The target is chloramphenicol phosphotransferase from Pseudomonadota.

Target sequence: MNGNVIILNGASSAGKTTLSRCLQSTFSEVYLVCSLDAFWNMTPYDIPAGSKNFPNMKLALAKSVKALAETGHNVIVDIVFCGEKTYREMTSELSQLNLTLVKVECSLEELEKRELARGNRKVGLASSQYESVHRGVLYDLTVNTEKYSPEQCAQAILDSMD

Starting binder sequence: SEKEDKAYDEFDKALDEFLKKPFNQENIDKLREKVKKVADKYDVDKDMAFDFMQFAKFPARRHFRHLAKSKKEKETADELADILLNEGIAFFD

Modelled complex:
């Protein structure tokens, strides 16, 4: 029987790592975490990596998650989409699985505070990145890790899977 | 394609130069501007430049965490790497 797949999509500052850990603690069944960071860290430190390999890493992650789920493992995926492009790639690879796609919101107010604190001259820069990450993506639910505790967000995800 | 390969080569050179400098917002901005110029020079897809800026997070985090001398410095490198990712796409809207 195939394992369940939960995809957490949002800006890297949106609290996905903490939420992933909390989800693992909340579920009674074991959930593995797959992240793009873990894939990059599999490379030997002393082998040069080129930028053209990065799109292939997202595809490699998608195919690995598919293999884990098809062998009965439950998986949490910690990733940042390039909007519709990544969405289509992920859903194409994972279309036959029990997939829950979660929007992990980082408040625009917090990103604006970071832009202001850095002296950034373009106030709308963070807003564009939010739009690009989520553009063309159809979600099963949304959580806001700034307004709600990691436990509340994890419970909302669990409840959506009933 | 050949133009995409040339763009990646110049992106990688820009990243190598960036890694030799202090990890801060000023140098992130300089990398972003250089990536924009390279993307324009070769007339490559803006998604390619977005993917490069996401990519840059990983070697930057590894490099500056290796240079870090404390837990706090490692946390700062992680924070700046997240900023690097979040800065990536907006200049190609």
């Amino acid at each position: 029987m195939n394992g369940n797949v939960i995809i957490l999509n949002g800006a890297s500052s949106a609290g996905k790592t903490t939420l992933s850990r909390c989800l693992q603690s909340t579920f009674s069944e074991v959930y593995l975490v797959c992240s793009l960071d873990a894939f990059w860290n599999m490379t030997p430190y002393d082998i040069p990596a080129g930028s053209k390999n990065f799109p292939n890493m997202k595809l490699a992650l998608a195919k690995s998650v598919k293999a884990l789920a098809e062998t009965g493992h439950n998986v949490i995926v910690d990733i940042v989409f390039c909007g519709e492009k990544t969405y289509r790639e992920m859903t194409s690879e994972l279309s036959q699985l029990n997939l829950t796609l979660v929007k992990v919101e980082c408040s625009l107010e917090e990103l604006e505070k970071r832009e202001l604190a850095r002296g950034n001259r373009k106030v709308g820069l963070a807003s564009s990145q939010y739009e690009s990450v989520h553009r063309g993506v159809l979600y099963d639910l949304t959580v806001n890790t700034e307004k709600y505790s990691p436990e509340q967000c994890a419970q909302a995800i669990l409840d959506s899977m009933d | 394609s050949e133009k995409e390969d040339k763009a990646y080569d110049e992106f990688d050179k820009a990243l190598d130069e960036f890694l030799k400098k202090p990890f801060n917002q000023e140098n992130i901005d300089k990398l972003r501007e250089k990536v924009k110029k390279v993307a324009d020079k070769y007339d490559v897809d803006k998604d390619m430049a977005f993917d490069f800026m996401q990519f840059a997070k990983f070697p930057a985090r590894r490099h500056f965490r290796h240079l870090a001398k404390s837990k706090k410095e490692k946390e700062t490198a992680d924070e700046l790497a997240d900023i690097l990712l979040n800065e990536g796409i907006a200049f190609f809207d």

All structures and mutation effects described here are computed predictions, not measurements.

## Step 1: Phenylalanine to leucine

Assuming the binder's F50L variant were built, would it beat the starting design at binding the target? Most likely, the prediction says. In the binder's third helix, F50 rests against the target's C82. Leucine keeps that contact, and the binder's Q54 now reaches C82 too, although its D93 loses a hydrogen bond to the target's S128. A smaller hydrophobic side chain may let this patch fit more closely. F50L becomes the reference, the best design so far, on which further mutations are made.

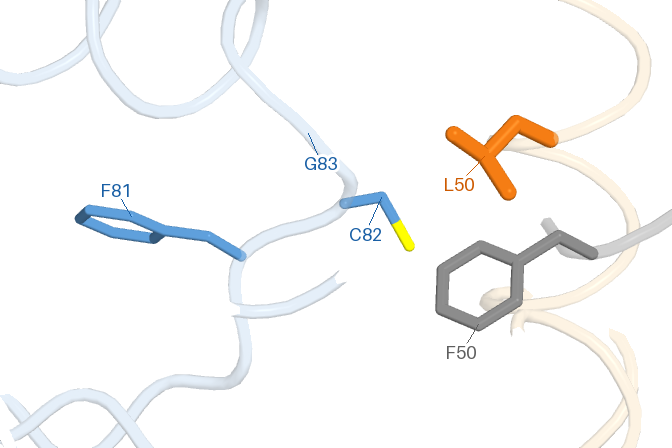
F50L beside the target's F81, C82 and G83, with the old side chain in gray, the new one in orange and target residues in blue. Each close-up shows one of several predicted models, with close polar atoms joined by dashes; only those that persist from model to model count as bonds in the text.

## Step 2: Aspartate to serine

Does the D82S variant still hold onto the target as well as the reference? No, it is predicted to hold on far less well. The binder's D82, in the fourth helix, touches the target's S12 and hydrogen-bonds to it. With serine, the complex has no reliable placement. Serine is shorter and uncharged, so it may be a poor partner for that target loop.

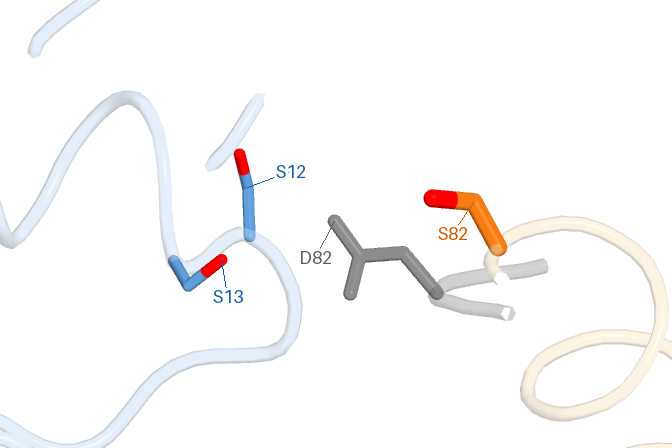
D82S with the target's S12 and S13.

## Step 3: Aspartate to leucine

Suppose D12L were present. Would the design become a poorer binder? Yes, a far poorer one in the prediction. From the binder's first helix, D12 hydrogen-bonds to both the side chain and the backbone of the target's S51. Leucine's side chain can make neither bond, which probably explains why the variant finds no convincing position on the target.

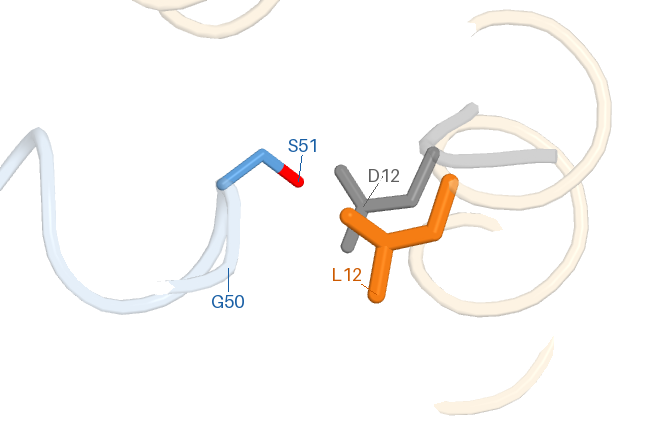
D12L overlaid on the reference's pose, near the target's G50 and S51.

## Step 4: Phenylalanine to lysine

If F58K were built, would it outdo the reference? Probably not; it is predicted to fall far short. The binder's F58, in the third helix, nestles among the target's L36, D37, W40 and F54. Lysine could in principle pair with D37, but no dependable complex emerges. The largely hydrophobic patch seems to favor a broad ring over a flexible, charged chain.

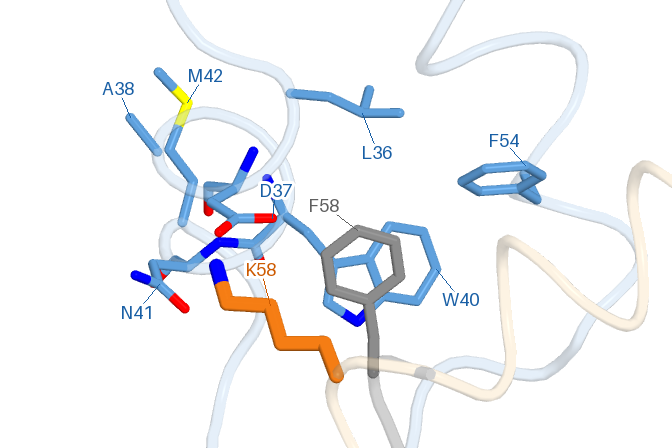
F58K overlaid on the reference's pose, among target residues including L36, D37, W40 and F54.

## Step 5: Phenylalanine to tyrosine

Does F92Y keep the reference's hold on the target? No, its predicted hold is weaker. Near the end of the binder's fourth helix, F92 only grazes the target's R135, and tyrosine makes no lasting contact. Meanwhile, the binder's D82 and N86 gain hydrogen bonds to the target's S13 and the backbone of its S12, respectively. These contacts don't explain the decline.

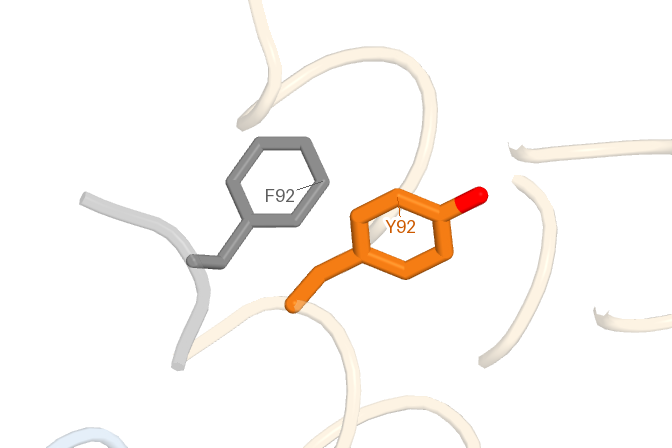
F92Y, with no target residue close enough to draw.

## Step 6: Two methionines

Suppose R32M/I83M were present. Would binding suffer? Yes, severely, according to the prediction. R32, in the binder's second helix, has no regular target partner, while I83, in the fourth, just brushes the target's E115. The double mutant has no trustworthy pose. Such sparse contacts don't account for the loss, and neither mutation can be singled out.

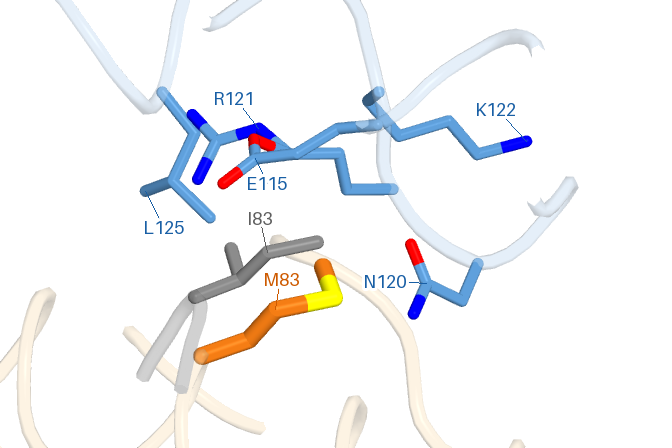
I83M near the target's E115, N120, R121, K122 and L125.

## Step 7: Proline to valine

Assuming P59V were made, would it bind better than the reference? Most likely, yes, going by the prediction. P59 sits in the binder's third helix without consistently touching the target. Valine packs against the target's W40, as the binder's R62 now does too. The binder's F55 also gains contact with the target's A49, and its D5 forms a salt bridge with the target's K52.

Valine offers the tryptophan a hydrophobic surface, and it restores the backbone NH that proline lacks, which may steady the helix. F50L/P59V is the new reference.

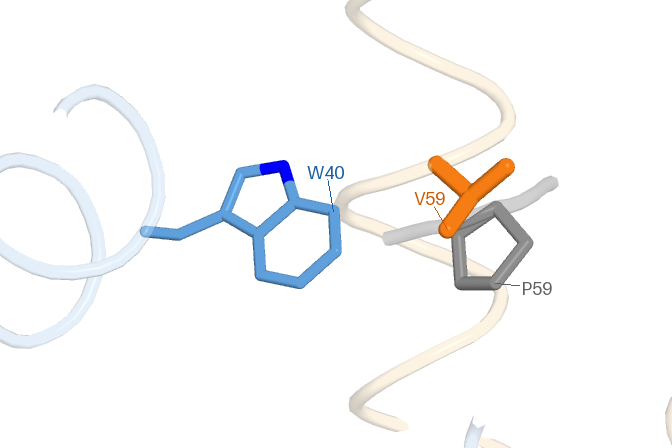
P59V next to the target's W40.

## Step 8: Aspartate to asparagine

Does the D82N variant hold on as well as the reference? No, it is modelled as holding on less well. The binder's D82 hydrogen-bonds to the target's S12 and touches S13. Asparagine instead touches the target's S12 and E115 and hydrogen-bonds to S13 and E115. The binder's I83 gains contact with E115, while its L85 leaves S12.

Both neutral replacements at position 82 do worse, suggesting that the negative charge matters. Asparagine may cost less than serine because it keeps aspartate's reach.

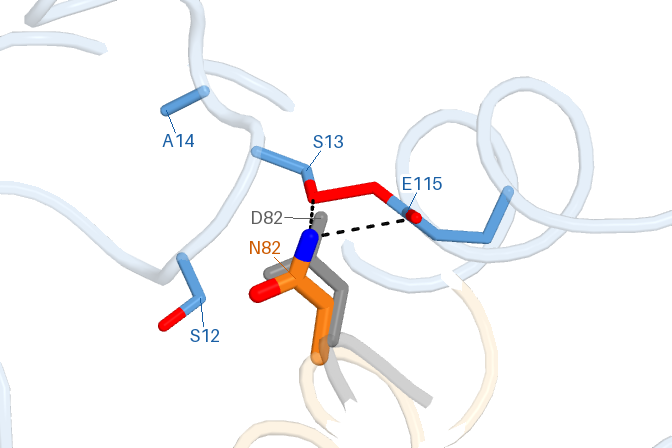
D82N with the target's S12, S13, A14 and E115.

## Step 9: Phenylalanine to isoleucine

With F58I in place, would this be a poorer binder? Yes, the prediction makes it poorer. At binder position 58, isoleucine keeps the target's D37 and W40 but lets go of L36 and F54. The binder's Q54 also loses its links to the target's F54 and K58, and a new salt bridge from binder K57 to target D37 evidently doesn't compensate. Isoleucine is tolerated better than lysine, but spanning this patch appears to take the larger ring.

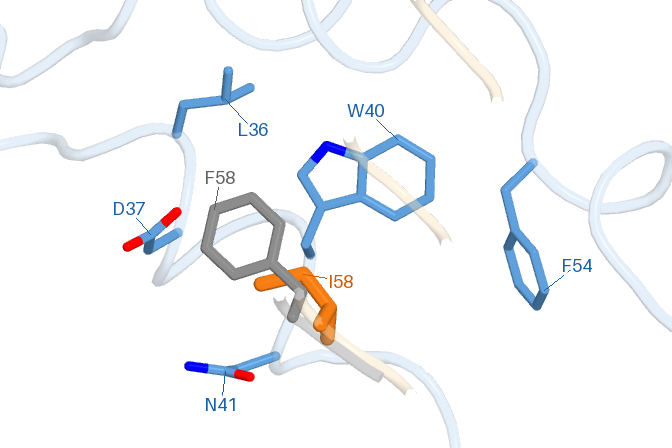
F58I among the target's L36, D37, W40, N41 and F54.

## Step 10: Aspartate to glycine

Would a D43G variant beat the reference at binding? Probably not; it is expected to fall short. Position 43 lies in a binder loop, where neither residue keeps in touch with the target. Elsewhere, binder D12 gains target G50, but binder F55 and L85 lose target A49 and S12, respectively. Glycine might loosen the loop, though the contacts offer no direct explanation.

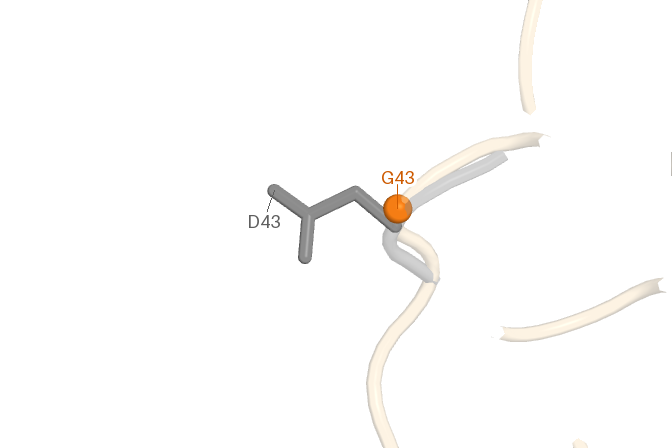
D43G with the earlier binder overlaid on the variant's pose and no target residue near enough to draw.

## Step 11: Aspartate to lysine

Does D51K leave the binder's grip intact? No, the predicted grip is far weaker. D51, in the binder's third helix, forms a salt bridge with the target's K58. The lysine variant cannot be placed with any certainty. Reversing the charge removes that pairing and probably brings repulsion from the target's K58 and nearby K85.

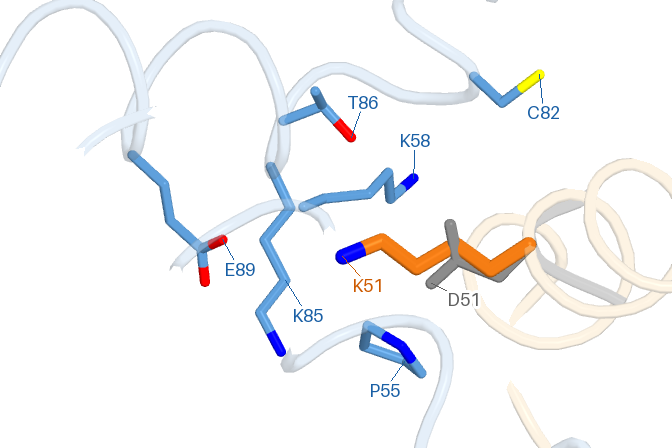
D51K overlaid on the reference's pose, near target residues including P55, K58 and K85.

## Step 12: Leucine to glutamine

Suppose L50Q were introduced. Would the design bind more poorly? Yes, much more poorly in the prediction. The binder's L50 lies against the target's C82, whereas glutamine yields no well-defined complex. With leucine ahead of phenylalanine and polar glutamine far behind, this spot appears to prefer a medium-sized hydrophobic side chain.

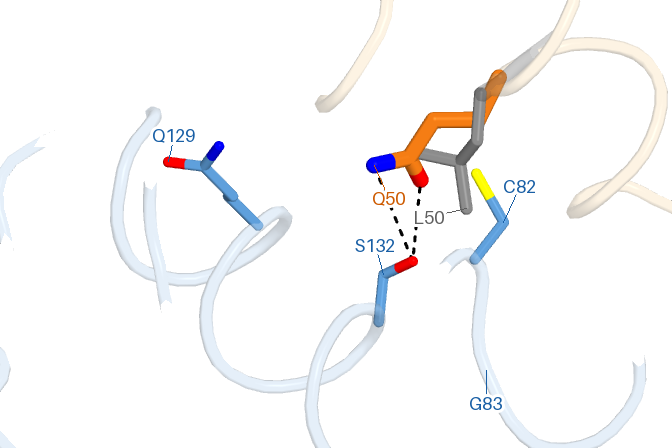
L50Q with the target's C82, G83, Q129 and S132.

## Step 13: Glutamine to histidine

Assuming Q54H were built, would it surpass the reference? Probably not; its predicted binding is weaker. From the third helix, the binder's Q54 touches the target's L36, F54 and C82, and hydrogen-bonds to the target's K58 and V80 backbone. Histidine keeps only the contacts with L36 and C82. Glutamine's flexible amide can donate and accept hydrogen bonds together, in a geometry that the rigid ring apparently cannot match.

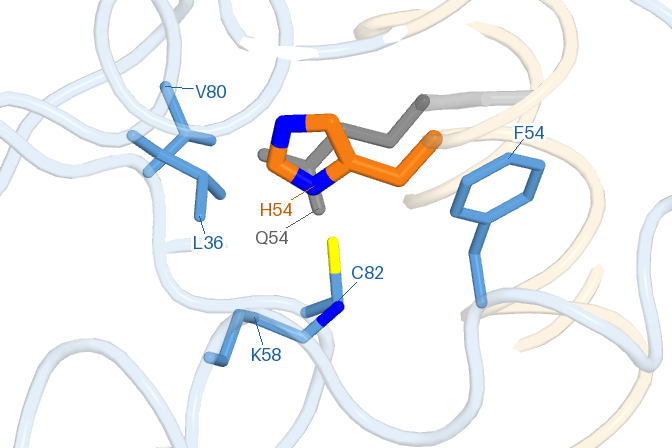
Q54H among the target's L36, F54, K58, V80 and C82.

## Step 14: Tyrosine to phenylalanine

Does the Y8F variant hold the target as firmly as before? No, the computed hold is weaker. Y8, in the binder's first helix, leans on the target's S51 and K52. Phenylalanine keeps both and adds the target's F54. Other contacts come and go, with binder D5 losing its salt bridge to target K52 and binder Q54 its hydrogen bond to target K58. The hydroxyl shows no bond of its own to the target, so any benefit may be indirect.

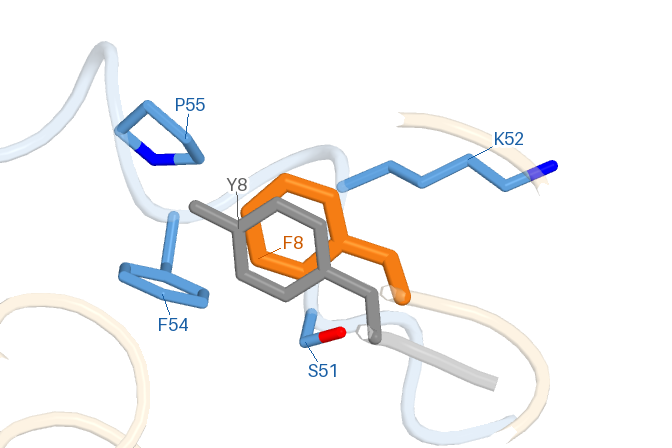
Y8F beside the target's S51, K52, F54 and P55.

## Step 15: A tyrosine and an aspartate

Suppose K57Y/N86D were present. Would this become a poorer binder? No, it is predicted to be a better one. In the binder's third helix, K57 hydrogen-bonds to the target's S12, which tyrosine only skims. In the fourth, N86 touches S12 and hydrogen-bonds to its backbone, while aspartate instead forms a salt bridge with the target's R114.

The binder's I83 also gains contact with R114, and its Q25 and E87 engage the target's R118, though its L85 leaves S12. A more negative surface plausibly suits these arginines, but neither mutation is tested alone, so the credit belongs to the pair. Both are kept.

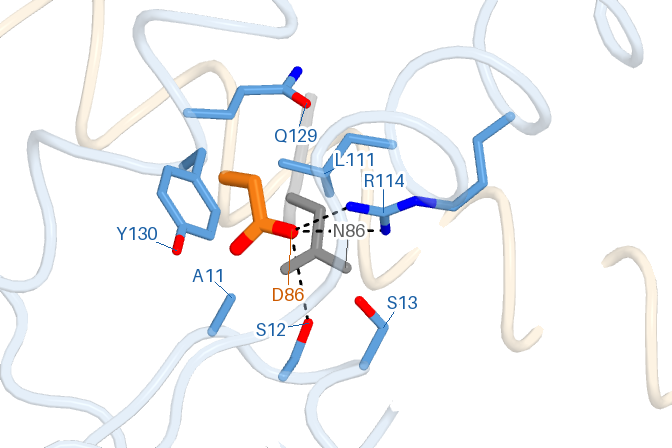
N86D among target residues including S12, S13, R114 and Q129.

## What this target wants

The best design overall is F50L/K57Y/P59V/N86D, with a confidently modelled interface and far better predicted binding than the starting design.

Final binder sequence: SEKEDKAYDEFDKALDEFLKKPFNQENIDKLREKVKKVADKYDVDKDMALDFMQFAYFVARRHFRHLAKSKKEKETADELADILLDEGIAFFD

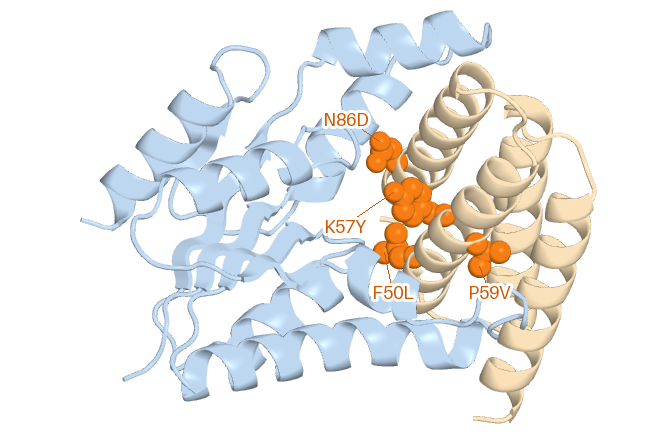
The final complex, with the target in pale blue, the binder in pale orange and side chains that differ from the start as orange spheres.

The predictions favor a hydrophobic face on the binder's third helix: leucine at 50 against the target's C82, a phenylalanine ring at 58 across the target's L36, W40 and F54, and valine at 59 against W40. The binder's F55 shares this patch, though it is never varied.

Around that face, they favor specific polar partners. The binder's D12 bonds to the target's S51, its D51 to K58 and K85, its Q54 to K58 and the V80 backbone, and its D82 to S12. Tyrosine is preferred to phenylalanine at binder position 8, and the binder's Y57 and D86 are favored as a pair, with D86 meeting the target's R114.

They disfavor a polar residue at binder position 50, a smaller or charged one at 58, a positive charge at 51, histidine at 54, and loss of the aspartate at 12 or 82. D43G, F92Y and R32M/I83M also lower predicted binding, so a position with little target contact is not necessarily free to change.